A glutamine sits midway along a helix of this target, a RidA family protein from the Bacteroidota/Chlorobiota group, in a patch that mixes acidic side chains with leucines. The starting nanobody lays its CDR3 loop across that helix, with CDR2 at the edge. Every structure and binding effect here is computed; none has been measured.

The target: MKKIITTEAPIPAGHYSQAICCQGLVFVAGQLPLDPSTGKMIEGDVEAQVRQTIQNVESILLASNSGLDHVLKSTIYIPDISYWPEVNRVYGECFGDHKPARAVIPCGPLHYGAALEMEVIAREAIE

The starting nanobody: QVQLQESGGGLVQAGGSLRLSCAASGRTSIIHIVGWFRKAPGKEREFVAAINLNNGRTYYADSVKGRFAFSRDNAKNTVYLQMNSLKPEDTAVYYCVASRSRVLTNPKPSKFDYWGQGTQVTVSS

Modelled complex:
């Protein structure tokens, strides 16, 4: 079992790892649209928050010998179902032709008033 | 590995134009963003511009918006940066950079895995 840490994604503010790797699988902790350099919530609309959140996920995956193309399952939490169309659009732009198994889940308010939180399960790249 | 080779630098008078080229070779399928940083004497490396190779989205530093523009030749794995209305403050070594990331929100040197050797651009007054 390997714990992942990178300064290219927000440093954990609580009792969790950015990711855990085990048996060729990568479990990425829920990511919020925080700026990795400041640890603060970005200023921006839903699109900007989706891009930052996916970038944080991607940074952790790259540090884990993985990448967006290796995501198996993605789970996205949104506090307002009206965000779904824009979240779906921007998510699709970021993942391109790769279509992970996905759930988008309406939830209550997220930390920092975030528009979304995202977690993924991926595989390590096969050399 | 990915190798980046810049060309097109040189000496130009203020108000003139130059076109930088960056040719990528090696495992180019793993890079998704190509761009440029510059380093002037006594200054830190500064982001100039980047392009997402998958969707064509471009990013420009405020100091170069409206003056610099990307184009590319996919058959040659080459991107071009057209630099117009050059100013003395554009004088720097320009580095082609590339990233394995598909998403770019805040361009920092650490987000770019591959760096070229640099090409000198000198703008005389």
């Amino acid at each position: 079992m390997k714990k992942i840490i990178t300064t290219e994604a927000p440093i954990p503010a609580g009792h969790y790892s950015q990711a855990i790797c085990c048996q060729g699988l990568v479990f990425v902790a829920g990511q919020l649209p925080l700026d990795p350099s400041t640890g603060k919530m970005i200023e921006g609309d839903v699109e900007a928050q989706v891009r930052q959140t996916i970038q944080n996920v991607e940074s952790i995956l790259l540090a884990s010998n993985s990448g967006l193309d290796h995501v198996l399952k993605s789970t996205i939490y949104i506090p307002d179902i009206s965000y779904w169309p824009e979240v779906n659009r921007v998510y699709g732009e970021c993942f391109g032709d790769h279509k992970p198994a996905r759930a988008v889940i309406p939830c209550g308010p997220l930390h920092y008033g975030a528009a979304l939180e995202m977690e993924v399960i991926a595989r390590e790249a096969i050399e | 590995q990915v190798q980046l080779q810049e060309s097109g630098g040189g000496l130009v008078q203020a108000g003139g134009s130059l076109r930088l080229s960056c040719a990528a070779s090696g495992r180019t399928s793993i890079i998704h963003i190509v761009g440029w940083f510059r380093k002037a004497p006594g200054k830190e490396r500064e982001f100039v511009a980047a392009i997402n190779l998958n969707n064509g989205r471009t990013y420009y530093a405020d100091s170069v918006k409206g003056r610099f523009a990307f184009s590319r030749d996919n058959a040659k794995n080459t991107v071009y940066l057209q630099m117009n209305s050059l100013k003395p403050e554009d004088t720097a070594v320009y580095y082609c950079v590339a990233s394995r990331s598909r998403v770019l929100t805040n361009p920092k040197p650490s987000k770019f895995d591959y760096w070229g050797q640099g090409t000198q651009v000198t703008v005389s007054s």

Numbering runs sequentially along each chain, without an antibody scheme. Substitutions are always in the nanobody, each made on the best design so far and judged against it.

## Position 108

What does glutamate do in place of Lys108 in CDR3? It is predicted to impair binding. The lysine only grazes target Ser37, yet the variant has no reliable pose. That contact explains little, though an acidic site may disfavor added negative charge.

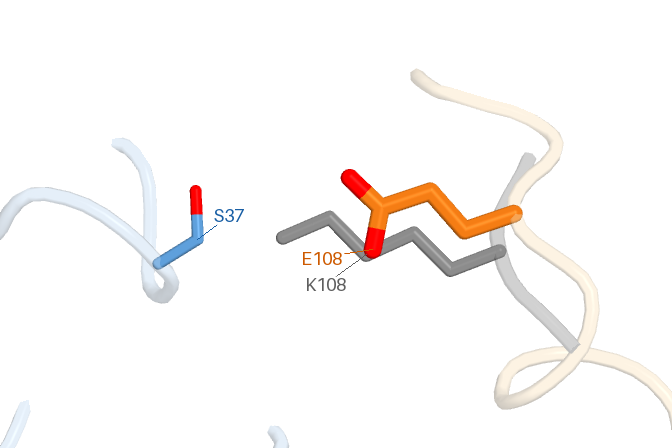
Glutamate in place of Lys108 near target Ser37, with the old side chain gray, the new one orange and target residues blue. Only one of the repeated predictions is pictured each time, with dashes for its possible hydrogen bonds; the text follows the consensus of the predictions, so the two can differ.

## Positions 100 and 101

How about tyrosine in place of Arg100, with asparagine in place of Ser101? The pair is predicted to be strongly deleterious. Arg100 rests against target Leu62, while Ser101 brushes target Glu58 and Leu62. The variant finds no convincing placement, and either substitution could be responsible.

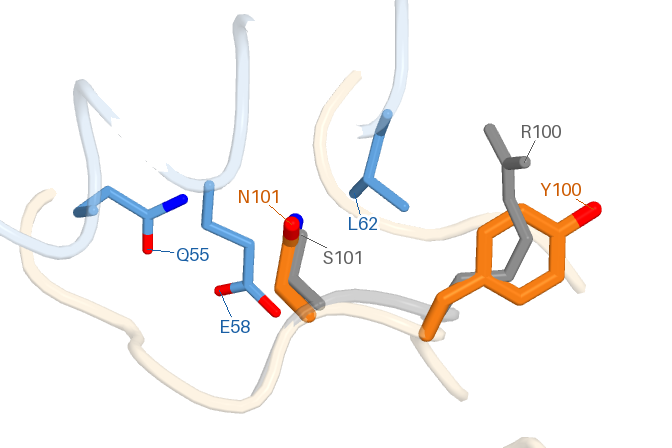
Tyrosine at 100 and asparagine at 101, with target Gln55, Glu58 and Leu62.

## Position 111

What happens with glutamine in place of Lys111? The change is predicted to be neutral. Lysine forms a salt bridge with target Glu8 and hydrogen-bonds to its backbone and to Ser59; glutamine merely skims Glu8 and Gln55. New contacts may compensate, as the nanobody's Arg57 meets target Arg51 and its Ser101 hydrogen-bonds to target Glu58.

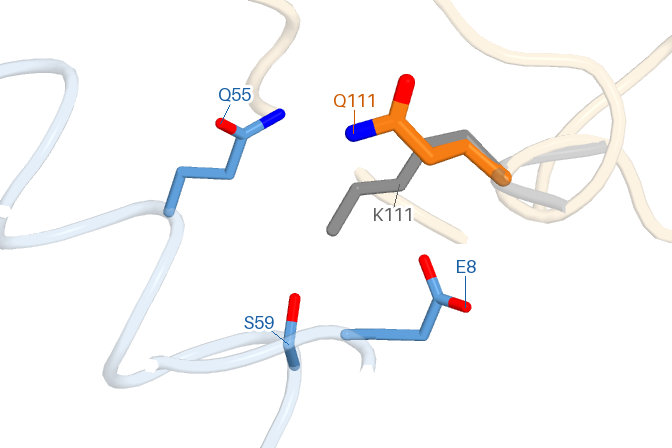
Glutamine in place of Lys111, with target Glu8, Gln55 and Ser59.

## Positions 103 and 108

And serine in place of Val103, with histidine in place of Lys108? This design is predicted to bind far more weakly, with no dependable pose. Val103 lies against target Gln55 and Cys94, its backbone hydrogen-bonding to Gln55 and Glu58. Small, polar serine may fill that space poorly, but histidine could share the blame.

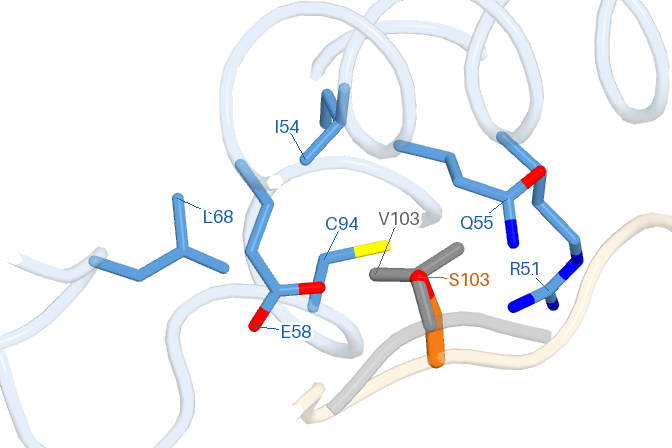
Serine in place of Val103, overlaid on the earlier pose, with target Ile54, Gln55, Glu58 and Cys94.

## Position 105

What comes of valine in place of Thr105? The modelled interface improves, and valine is carried forward. Threonine hydrogen-bonds to target Gln52 and Gln55 and leans on Arg51 and Gln55. Valine, with a methyl for the hydroxyl, nestles against all three and bonds to Gln55 through its backbone, although the nanobody's Val103 loses its own bond there. These polar target residues have hydrocarbon stems, which probably suit a nonpolar neighbor.

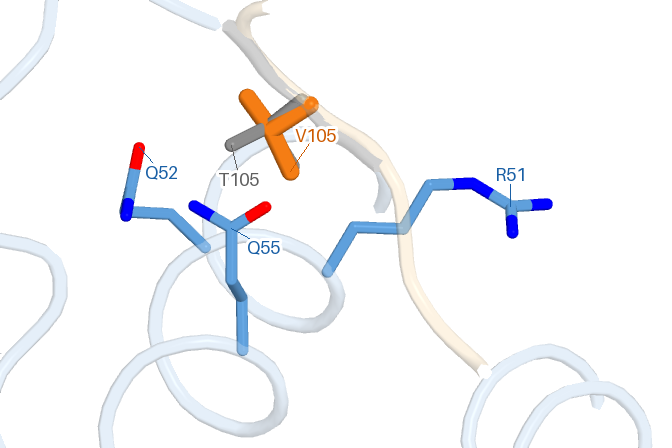
Valine in place of Thr105, with target Arg51, Gln52 and Gln55.

## Positions 101 and 102

How does aspartate in place of Ser101 fare with lysine in place of Arg102? Together they are predicted to impair binding severely, leaving the pose uncertain. Arg102 lies on target Leu68, salt-bridges to Asp69 and makes a backbone hydrogen bond to Glu58. Lysine keeps the charge but not the shape, and aspartate might repel Glu58; the effects cannot be separated.

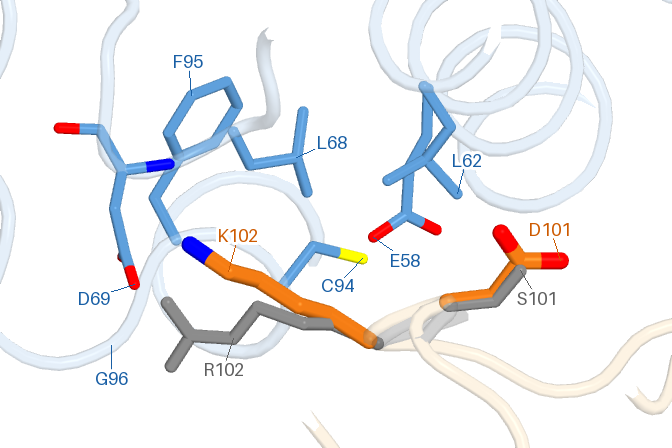
Aspartate at 101 and lysine at 102, overlaid on the earlier pose, with target Glu58, Leu62, Leu68 and Asp69.

## Positions 55 and 57

In CDR2, what about lysine in place of Asn55 and asparagine in place of Arg57? The result is predicted to bind more weakly. Lysine hydrogen-bonds to the backbone of target Glu93, which Asn55 hardly reaches, and CDR3 gains bonds to target Phe95 and Gln55. But Arg57's salt bridge to target Glu47 disappears, with no lasting contact replacing it, and that loss may outweigh the gains.

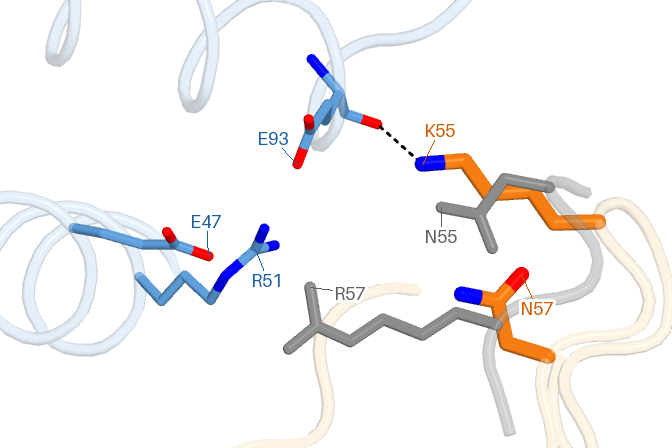
Lysine at 55 and asparagine at 57, with target Glu47, Arg51 and Glu93.

## Positions 55 and 57 again

What if histidine stands in place of both Asn55 and Arg57? The modelled interface deteriorates. His55 settles against target Glu93, while His57 only grazes it. Both CDR2 pairs lose the Glu47 bridge, suggesting that arginine is useful despite the like charge of target Arg51 nearby.

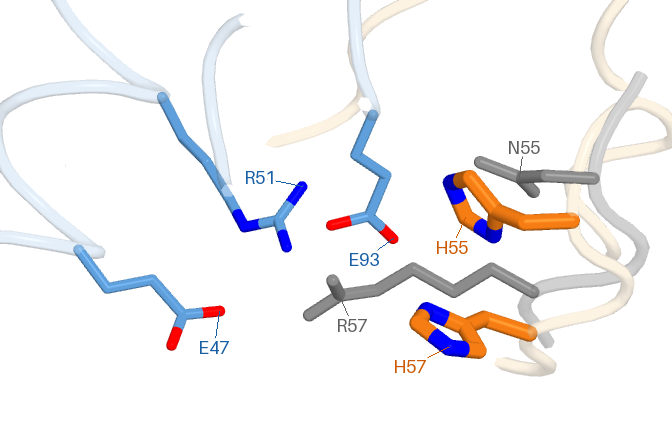
Histidines at 55 and 57, with target Glu47, Arg51 and Glu93.

## Position 102

What follows from methionine in place of Arg102? It is predicted to be deleterious. The nanobody shifts pose: methionine keeps the backbone bond to target Glu58 but trades Leu68 and Asp69 for Ile54, Gln55 and Cys94. A polar partner for Asp69 may help hold the loop in place.

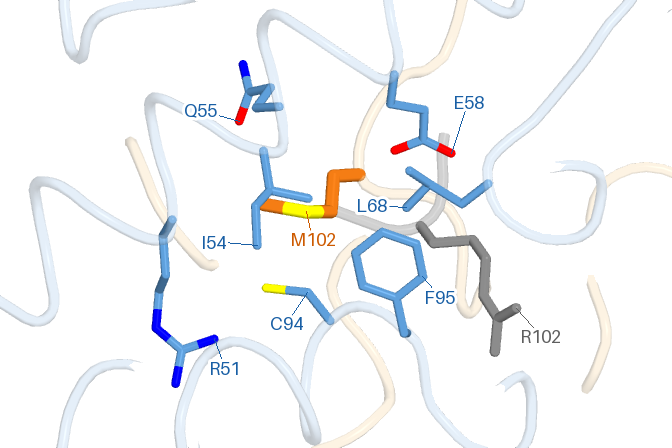
Methionine in place of Arg102, with target Ile54, Gln55, Glu58, Leu68 and Cys94.

## Position 105 again

How does asparagine behave in place of Val105? It is predicted to weaken binding greatly. Valine's fit against target Arg51, Gln52 and Gln55 gives way to an uncertain pose. Valine and threonine both branch next to the backbone, so this spot seems to favor that shape, preferably without a polar group.

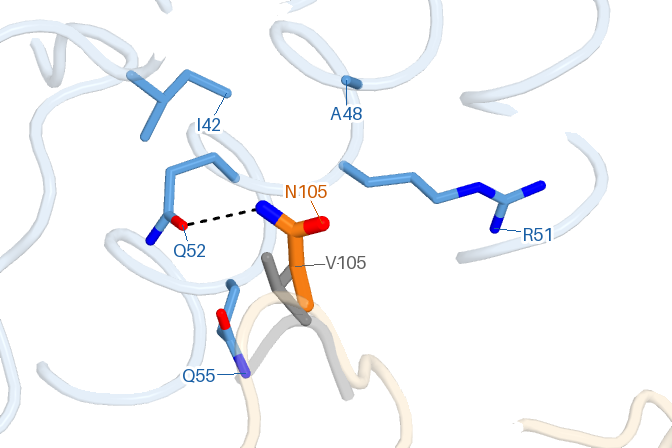
Asparagine in place of Val105, with target Arg51, Gln52 and Gln55.

## Position 111 again

What does arginine do in place of Lys111? It is predicted to be beneficial and joins the best design so far. Arginine retains the salt bridge to target Glu8 and the hydrogen bond to Ser59, while also bonding to the Glu8 backbone and resting on Gln55. Its broad, flat tip plausibly serves more partners than lysine's can.

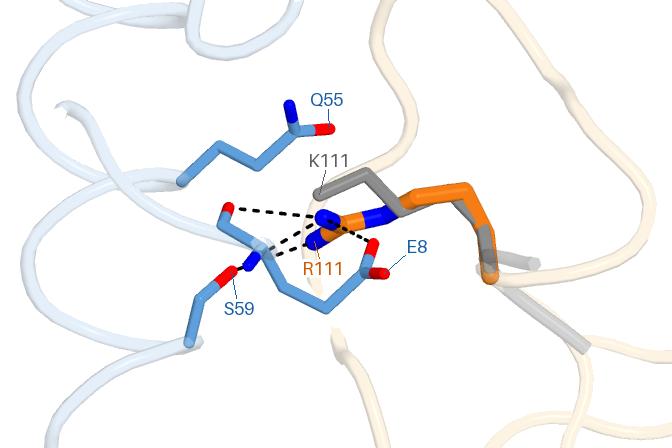
Arginine in place of Lys111, with target Glu8, Gln55 and Ser59.

## Position 100

And threonine in place of Arg100? The modelled interface deteriorates sharply. Contact with target Leu62 is lost, and threonine just brushes Glu58. Arginine's long stem probably covers a leucine that threonine cannot reach, though charge may also matter.

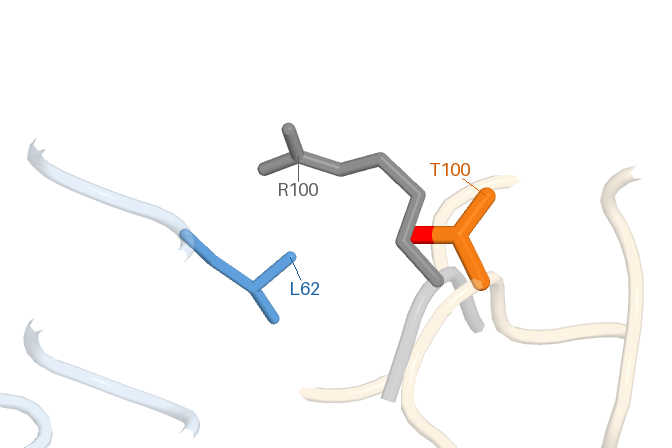
Threonine in place of Arg100, with target Leu62.

## Position 110

What about tyrosine in place of Ser110? This design is predicted to bind more weakly. The ring presses against target Glu8 instead of hydrogen-bonding to it, and the nanobody's Arg111 loses its salt bridge there, although its Val103 regains a bond to target Gln55. Bulk seems to disturb the arrangement around Glu8.

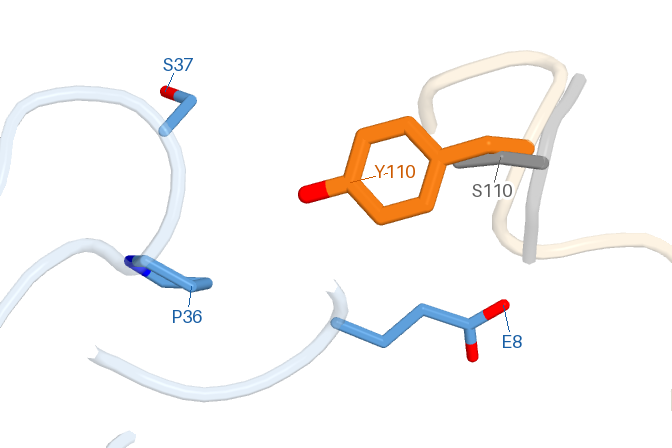
Tyrosine in place of Ser110, with target Glu8, Pro36 and Ser37.

## Positions 101 and 102 again

How does glycine in place of Ser101 combine with histidine in place of Arg102? The pair is predicted to improve binding, and both are kept. Glycine, like serine, skims target Glu58 and Leu62. Histidine preserves the Glu58 backbone bond and Leu68 contact, drops a bond to target Phe95, and replaces the Asp69 salt bridge with a hydrogen bond and close packing. The ring may fit well, or glycine may relax the loop; neither is tested alone.

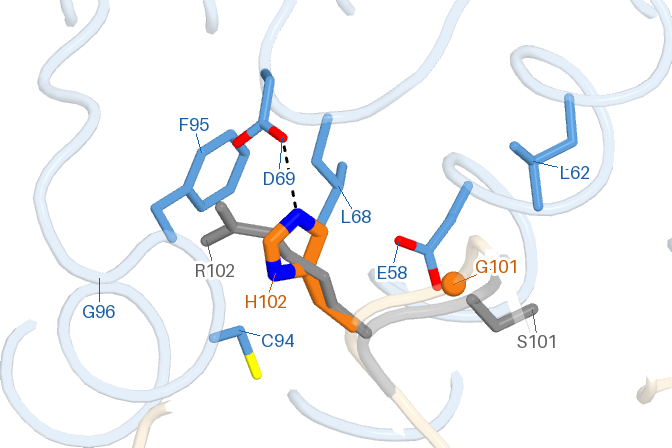
Glycine at 101 and histidine at 102, with target Glu58, Leu62, Leu68 and Asp69.

## Position 111 revisited

In this setting, what does lysine do in place of Arg111? The reversal is predicted to impair binding. Lysine makes the same polar contacts with target Glu8 and Ser59 but does not lie against Gln55, pointing to that packing as arginine's advantage.

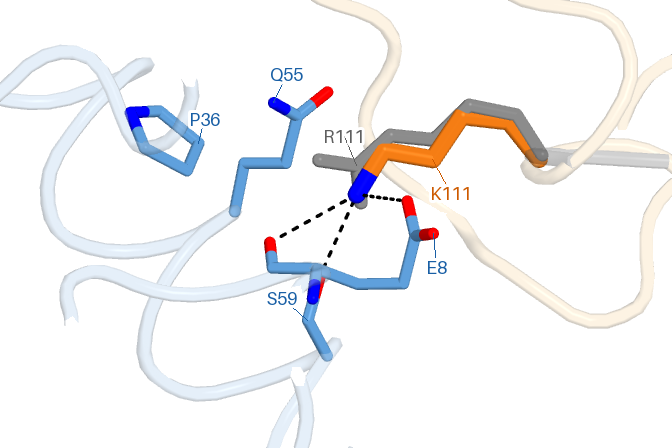
Lysine in place of Arg111, with target Glu8, Gln55 and Ser59.

## Position 110 again

What happens with threonine in place of Ser110? Predicted binding is essentially unchanged, so serine stays. Both hydrogen-bond to target Glu8, and a small hydroxyl-bearing side chain appears sufficient.

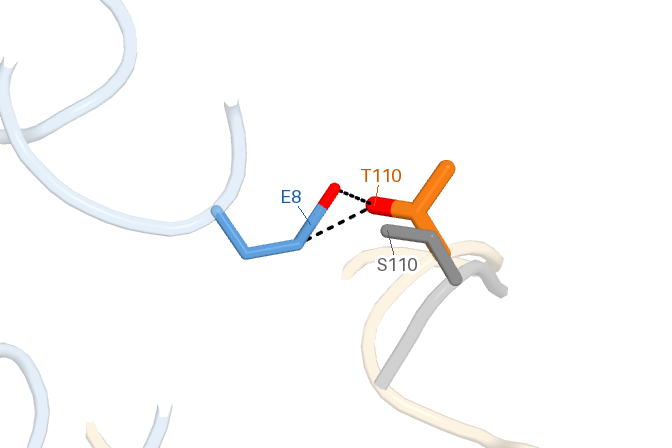
Threonine in place of Ser110, with target Glu8.

## Position 109

And glutamate in place of Pro109? It is predicted to be neutral and is not kept. Neither residue holds a contact with the target, which probably explains the tolerance.

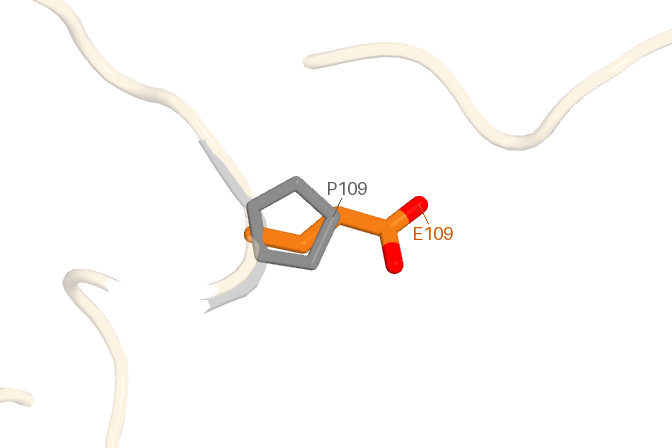
Glutamate in place of Pro109, with no target residue close enough to draw.

## Position 56

What does aspartate do in place of Gly56 in CDR2? The modelled interface is about the same, and glycine remains. Neither engages the target consistently, so added negative charge seems tolerable away from the contacts.

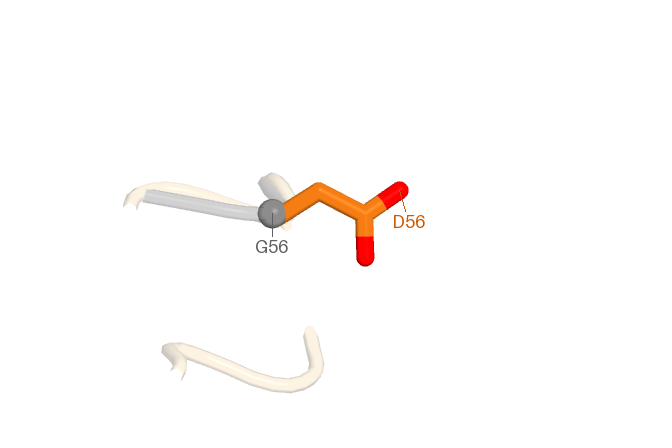
Aspartate in place of Gly56, with no target residue near enough to show.

## What this target wants

The best design overall carries Gly101, His102, Val105 and Arg111. It is predicted to bind far more tightly than the start, with moderate confidence in its interface.

Its sequence: QVQLQESGGGLVQAGGSLRLSCAASGRTSIIHIVGWFRKAPGKEREFVAAINLNNGRTYYADSVKGRFAFSRDNAKNTVYLQMNSLKPEDTAVYYCVASRGHVLVNPKPSRFDYWGQGTQVTVSS

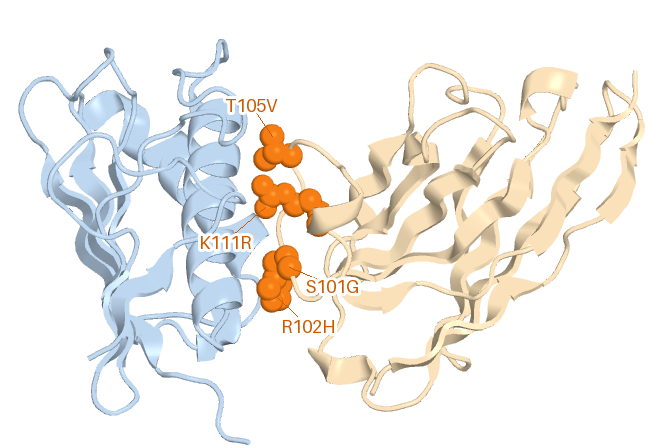
The final complex, with the target pale blue, the nanobody pale orange and side chains that differ from the start as orange spheres.

The predictions favor a CDR3 with compact nonpolar side chains against the helix: Val105 on target Arg51, Gln52 and Gln55, and probably Val103 on Gln55 and Cys94. They favor a long arginine at 100 over target Leu62, and histidine at 102, paired with Gly101, against target Leu68 and Asp69. Target Glu8 is best served by serine or threonine at 110 and arginine at 111, which also reaches Gln55 and Ser59. In CDR2, Arg57 appears worth keeping, finally bridging target Glu47 and Glu93.

The models disfavor threonine at 100, methionine at 102, asparagine at 105, glutamate at 108 and tyrosine at 110. Positions 56 and 109, which make no lasting contact, seem freer to vary.